Designing a minibinder for UPF0178 protein OB0454

The target is UPF0178 protein OB0454 from Oceanobacillus iheyensis.

Target sequence: MKVYVDADACPVKDIIIKESGKQNIAVTLVTSLSHYSLHEHPSHVETIYVDTGADAADYRIMQLANKGDIIVTQDYGLASLALAKGCYVLHHKGFAYTNHNIDQLLQSRYLSAKERKSGKRTKGPKALTEEDRINFNQLFLQYITK

Starting binder: MSVEEVLARLREESGRLAYRVFRHLYRFFPRGLMSADEVYEFLRSVLGDSSEDIEEAEFIYSFLKRRE

Structure prediction before any mutation:
Amino acid sequence: MKVYVDADACPVKDIIIKESGKQNIAVTLVTSLSHYSLHEHPSHVETIYVDTGADAADYRIMQLANKGDIIVTQDYGLASLALAKGCYVLHHKGFAYTNHNIDQLLQSRYLSAKERKSGKRTKGPKALTEEDRINFNQLFLQYITK
Amino acid sequence: MSVEEVLARLREESGRLAYRVFRHLYRFFPRGLMSADEVYEFLRSVLGDSSEDIEEAEFIYSFLKRRE
């Protein structure tokens, strides 16, 4: 079991790194070159840099991940592909993508984007809360201690 | 035939898995990240082995091959 993170959009990397280290589980952070950092990580964590551009990080994660691995992403397209591949897919707000919920989540995003283009107001995504971080931590532990 | 028409056919005539997978997998094809052969191999790895599953994967392959 390994963990792959779409790191550019992940606000819970600290939780992932901390808890995976306790379980001695390898983590790969996939990030664009535009977010290049000299920040050092613990030995169980590696960073892979991809070109800045649509889909490069998603493609690399899909290429590397195997059945039973954990993917952390907010990208519903990557989530759909990873689920088909037999991965566990977690959102940073503390929920898992499933084959049962993914279509509803995708439709909700489509309708919200369409409403913004038409000038209608929609409720945007909430900022990450401490409750969200606690929920993610509990969810992540559930998957890595099985 | 367009991508939209292929997707509409998959949604109506095939299992929802082929539709769901291809609608998100296709984005890698115009960018040159995946070849038609690689898309086919991915589809065969995640879809079943029924004659219908194979026909779906081959239908998609033929569509992509004409655009390579």
């Amino acid at each position: 079991m390994k963990v792959y993170v779409d790191a550019d959009a992940c606000p819970v990397k600290d939780i992932i790194i901390k808890e995976s280290g306790k379980q001695n589980i390898a983590v790969t952070l996939v990030t664009s070159l535009s977010h290049y950092s000299l920040h050092e990580h613990p030995s169980h964590v590696e960073t892979i840099y991809v070109d800045t551009g649509a889909d490069a990080a998603d493609y690399r994660i899909m290429q590397l991940a195997n059945k039973g691995d954990i993917i952390v992403t907010q990208d519903y397209g990557l989530a759909s592909l990873a689920l088909a591949k037999g991965c566990y897919v977690l959102h940073h707000k503390g929920f898992a993508y499933t084959n049962h919920n993914i279509d509803q989540l995708l439709q909700s995003r489509y309708l919200s984007a369409k409403e913004r283009k038409s000038g209608k107001r929609t409720k945007g995504p909430k900022a990450l809360t401490e409750e969200d971080r606690i929920n993610f931590n509990q969810l992540f532990l559930q998957y890595i201690t099985k | 035939m367009s991508v939209e028409e292929v997707l509409a056919r998959l949604r109506e005539e095939s299992g929802r898995l082929a539709y769901r997978v291809f609608r998100h997998l296709y984005r890698f094809f115009p960018r040159g990240l995946m070849s038609a052969d690689e898309v086919y191999e991915f589809l065969r790895s995640v879809l079943g082995d029924s004659s219908e599953d194979i026909e779906e994967a081959e239908f998609i392959y033929s569509f992509l091959k004409r655009r390579e």

Every structure and every change in binding described here is predicted, not measured.

1. Do the binder mutations H24N, L25F, R27N and M34V damage binding? They do; predicted binding suffers. The variant cannot be placed reliably on the target, so its contacts are unknown. In the starting design, R27 forms salt bridges with target D55, D58 and D75, which a neutral asparagine cannot do. That is one plausible cost among the four changes. The starting design stays as the parent.

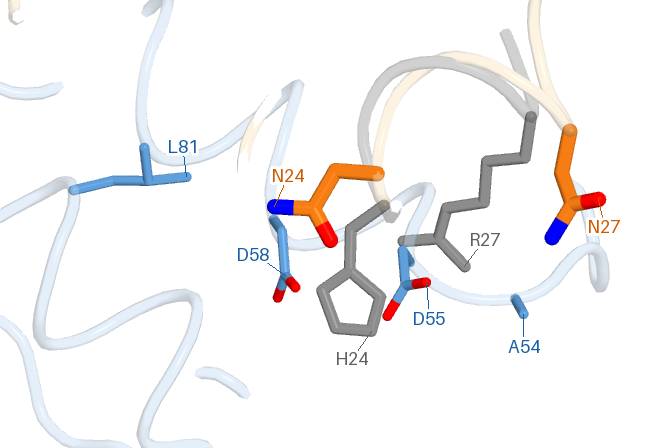
H24N and R27N near target A54, D55, D58 and L81, with the old binder overlaid on the new pose, old side chains gray, new ones orange and target residues blue. These views use one predicted model apiece and draw its polar contacts as dashes; the text counts only contacts that most of the models share.

2. Might the H24G, L33Y variant bind more poorly? No; it should bind far better, and it becomes the parent. Loop residue Y33 keeps leucine's contacts with target Y59, adds packing against target D55 and A56, and hydrogen bonds to the backbone of target A54. In helix 2, H24 lay against target G77, S80 and L81, whereas glycine only grazes that patch. Tyrosine's reach, relief of crowding, or both may explain the gain.

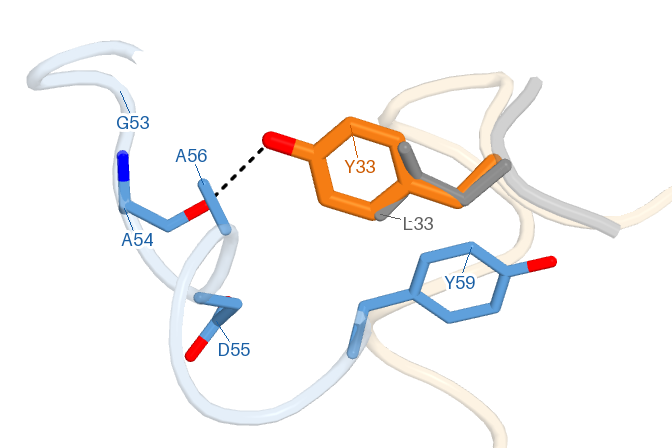
L33Y beside target G53, A54, D55, A56 and Y59.

3. Do R31E, Y33L and D53E compromise binding relative to the parent? Yes, they are predicted to. R31E replaces a salt bridge to target D55 with a like charge beside it, while Y33L gives up the contacts with target A54 and A56. Both probably hurt. Binder position 53 has no lasting contact in either form.

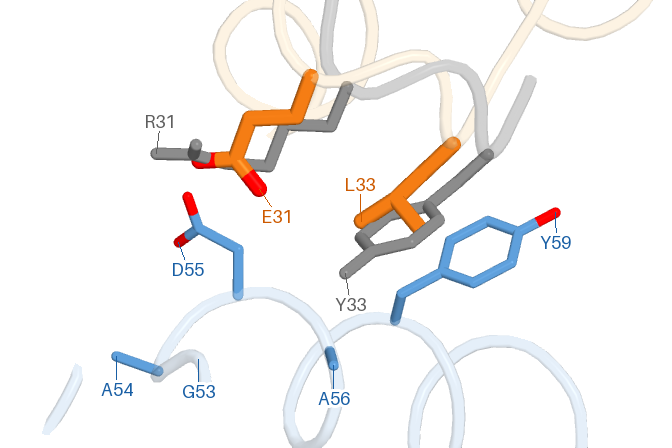
Y33L and R31E near target A54, D55, A56 and Y59.

4. Do R16K, V21L and E56N strengthen the binder's hold? No, computed binding stays roughly where it was, and the parent is kept. K16 still rests against target D103 but lacks arginine's salt bridge. L21, like valine, only brushes target L81 and A84, now reaching S80 too. Binder position 56 stays off the interface.

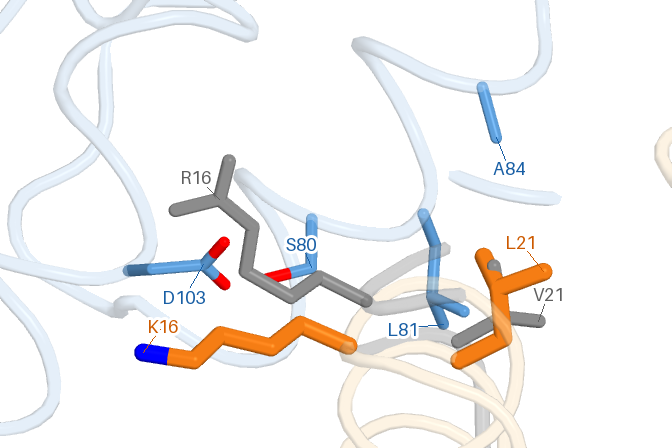
V21L and R16K with target S80, L81, A84 and D103.

5. Is binding damaged when R16K and V21L come with L17R and L47M? It isn't; predicted binding improves slightly, and all four carry forward. K16 and L21 behave as in trial 4. R17 loses leucine's faint contact with target A84, and loop position 47 engages the target neither before nor after. The contacts do not explain this small gain.

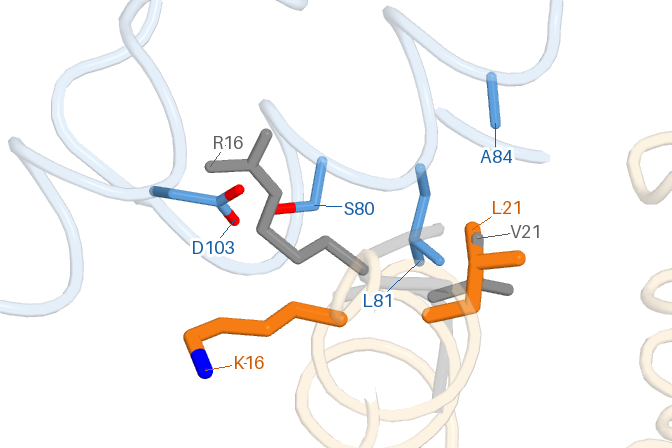
V21L and R16K beside target S80, L81, A84 and D103.

6. Would we expect the V3L, R31Q variant to bind more poorly? No; binding should be similar, and the parent stands. Q31 still lies against target D55, with a hydrogen bond replacing the salt bridge, while position 3 has no steady partner. A neutral donor appears to be adequate beside this aspartate.

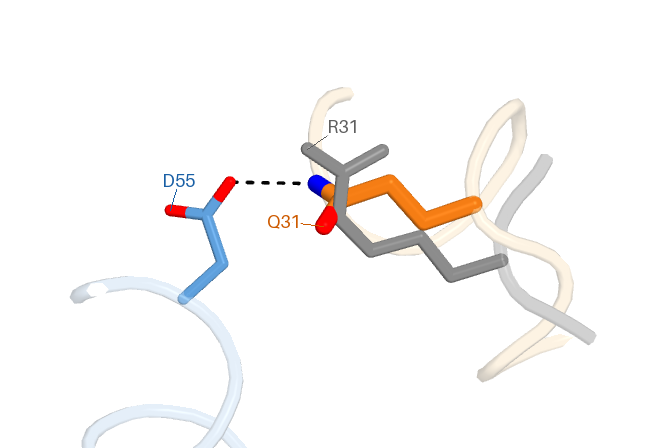
R31Q next to target D55.

7. Do M34H and V46Q compromise binding compared with the parent? Yes, severely in the prediction, which finds no trustworthy docked arrangement. In the parent, loop residue M34 sits against target Y59 and M62, and V46 in helix 3 meets target A84. More polar side chains probably suit these greasy surfaces poorly, though the two effects cannot be separated.

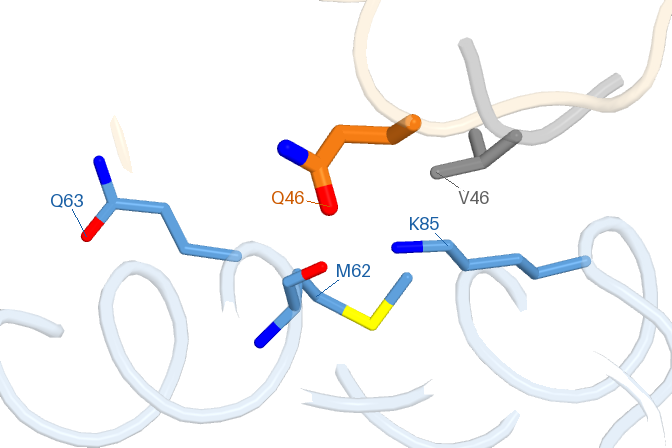
V46Q near target M62, Q63 and K85, with the old binder overlaid on the new pose.

8. Do R20I, G24M and F28W tighten the grip on the target? No, predicted binding gets far weaker, and the binder's placement becomes uncertain. Isoleucine cannot reproduce R20's salt bridge to target D103. Methionine adds bulk facing target G77 and L81, and tryptophan may overfill F28's site among target D55, D58, Y59, M62 and L81. Any of these could unseat helix 2.

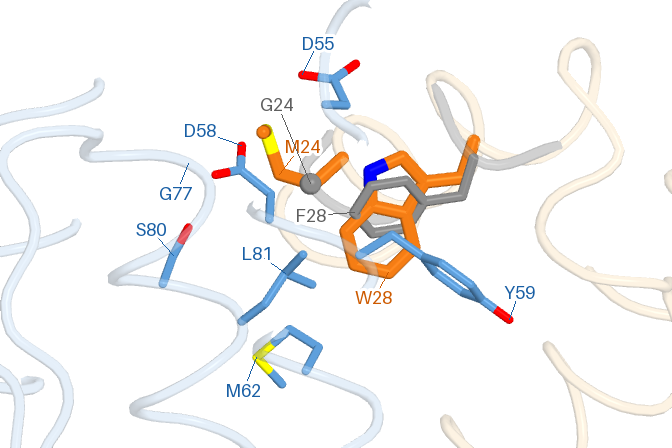
F28W and G24M with target D55, D58, Y59, M62, G77, S80 and L81.

9. Do D53S, F59L and R66E harm binding? They do; modelled binding suffers slightly. All three lie in helix 4, without steady target contact before or after. Elsewhere, binder F42 loses its packing against target M62 while other contacts form, so the interface offers no clear explanation.

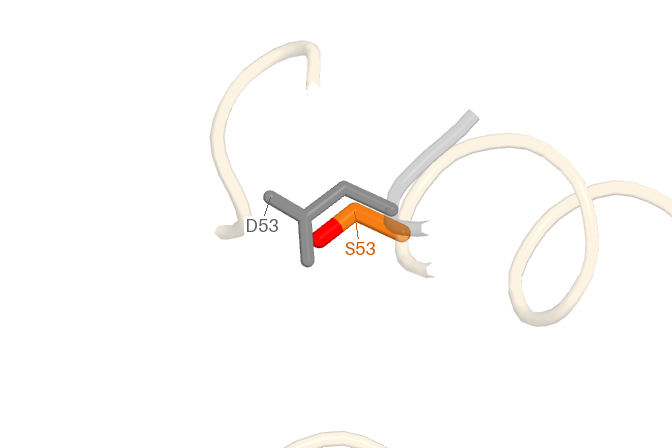
D53S on the binder, with no target residue near enough to draw.

10. Might the G24N, D53S, E58F variant bind more poorly? Yes, far poorer binding is expected. Only N24 meets the target, packing against its G77 and L81 and hydrogen bonding to its S80. Meanwhile, binder R20 loses its packing with target I102 and L106, and binder R27 with target D58. A side chain at 24 may gain local contacts at its neighbours' expense, although the helix 4 mutations could also contribute.

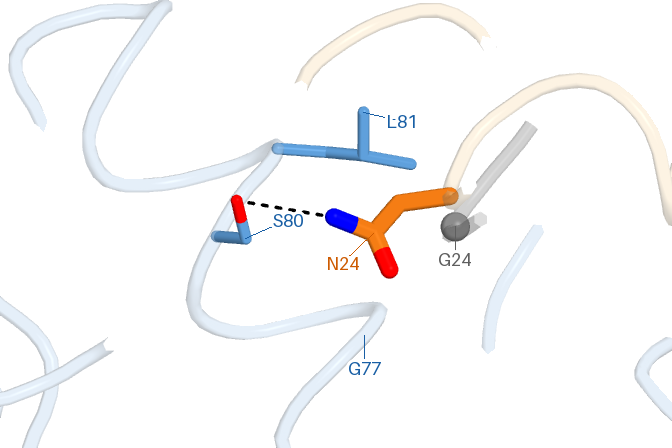
G24N facing target G77, S80 and L81.

11. Do L21M and F28Y compromise binding relative to the parent? Yes, the predicted loss is large. M21 presses against target S80, L81 and A84, which leucine only skimmed. Y28 keeps most of phenylalanine's contacts but loses target D58, and binder M34 parts from target M62. The added hydroxyl or the longer methionine may disturb a close fit.

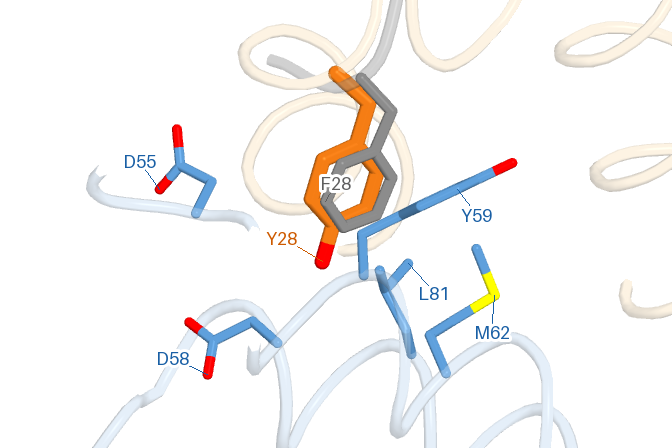
F28Y among target D55, D58, Y59, M62 and L81.

12. Do G24M, F28L and Y33W strengthen the binder's hold? No, computed binding gets much weaker, with no dependable pose to inspect. Leucine removes the ring that spanned the target surface from D55 to L81, tryptophan changes the shape and hydrogen bonding offered near target Y59, and methionine again fills position 24. Each is a plausible cause.

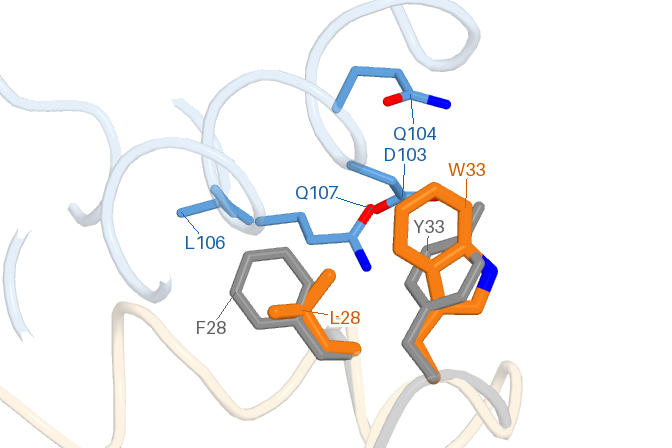
F28L and Y33W with target D103, Q104, L106 and Q107, the old binder overlaid on the new pose.

13. Do E13R, E56N, Y61R and R66E damage binding? They don't; predicted binding is stable, and the parent remains. These positions in helices 1 and 4 make no persistent target contact in either design, which may be why even charge reversals are tolerated here.

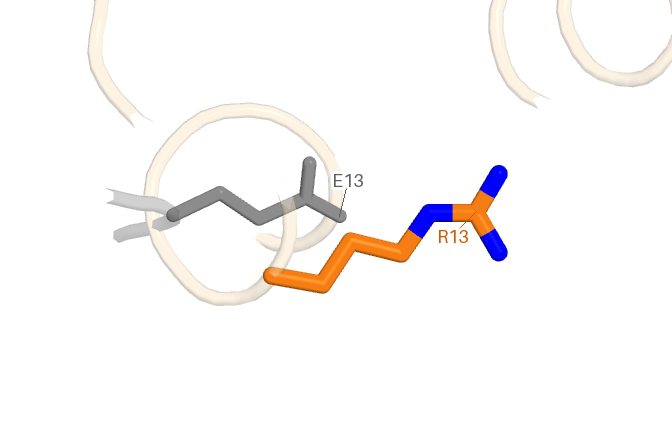
E13R on the binder, with no target residue close enough to show.

14. Should we expect poorer binding from K16R, L21I, Y33L and V46I? Yes, it should be far poorer. R16 and I46 keep their predecessors' contacts with target D103 and A84, respectively, and I21 settles against that same alanine. L33 loses target A56, and binder R31 stops packing against target D55. Together with trial 3, this suggests that tyrosine matters at 33, though neither trial isolates it.

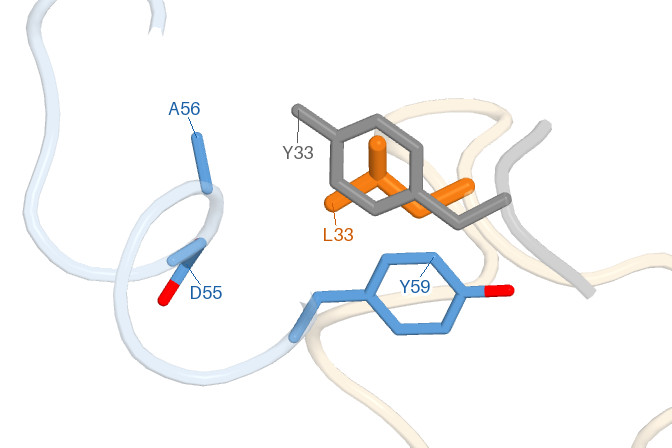
Y33L beside target D55, A56 and Y59.

15. Do V3Y, P30V and E56N compromise binding relative to the parent? No, they are a predicted improvement, and this variant becomes the parent. None of the three has a steady target contact before or after, though binder L21 now packs against target L81. Replacing a proline in helix 2 might help the backbone settle, but the contacts do not establish a cause.

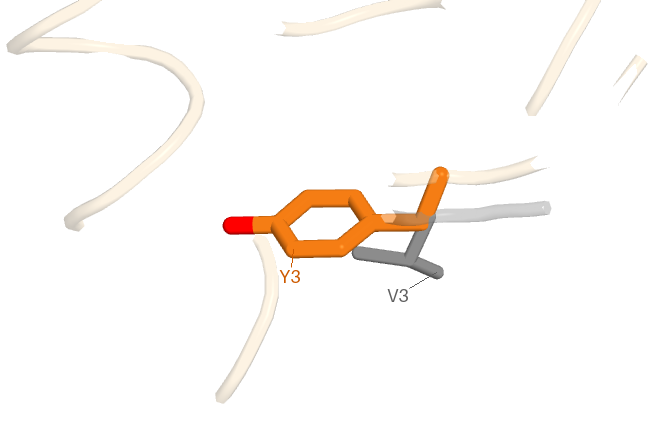
V3Y on the binder, with no target residue within drawing range.

16. Do K16Q, M34W and F42D strengthen the hold on the target? No, predicted binding gets far weaker, and no reliable pose emerges. In the parent, F42 in helix 3 covers target M62, L81 and K85, a largely nonpolar surface where burying aspartate is probably costly. Tryptophan may also crowd target Y59 and M62, and glutamine removes a positive charge near target D103.

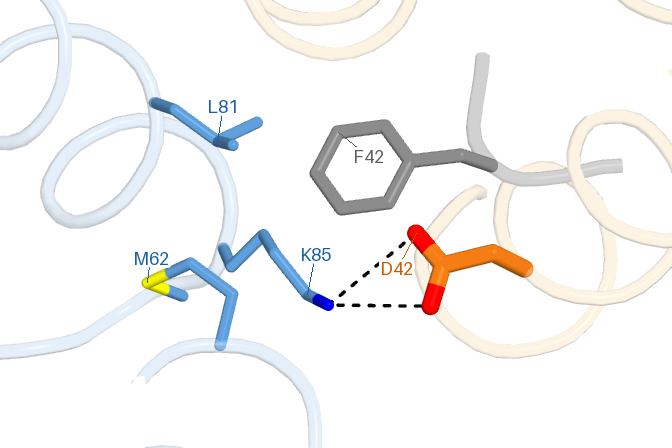
F42D near target M62, L81 and K85.

The best design comes from trial 15 and is predicted to bind far better than the start. It carries V3Y, R16K, L17R, V21L, H24G, P30V, L33Y, L47M and E56N.

Final binder: MSYEEVLARLREESGKRAYRLFRGLYRFFVRGYMSADEVYEFLRSVMGDSSEDIENAEFIYSFLKRRE

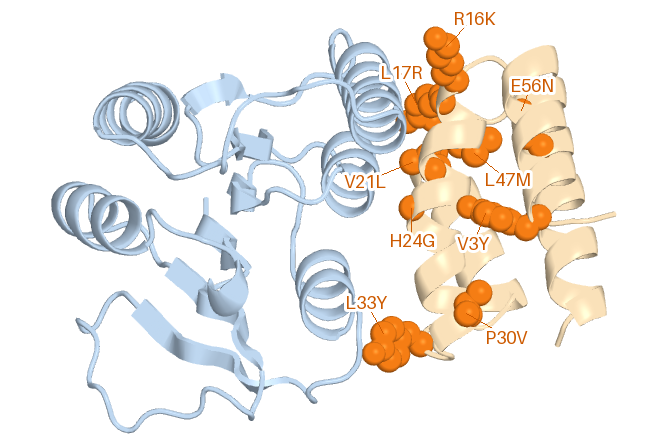
The final complex, with the target pale blue, the binder pale orange and side chains that differ from the start as orange spheres.

What, then, does this target want? Since the mutations came in groups, each preference is an inference. The predictions favor positive binder residues facing the target's aspartates: R27 at D55, D58 and D75, K16 and R20 at D103, and R31 at D55, where glutamine also seems to serve. They favor a hydrophobic face of binder L21, L25, F28, M34, F42 and V46 over target Y59, M62, L81 and A84. They also favor glycine at 24, leaving room for the target helix, and tyrosine at 33, combining packing with hydrogen bonding.

The predictions argue against bulk at binder position 24, replacing R27, F28 or Y33, negative charge at 31, and polar side chains at 34, 42 or 46. They favor a good fit across the whole interface over extra contacts at any one residue.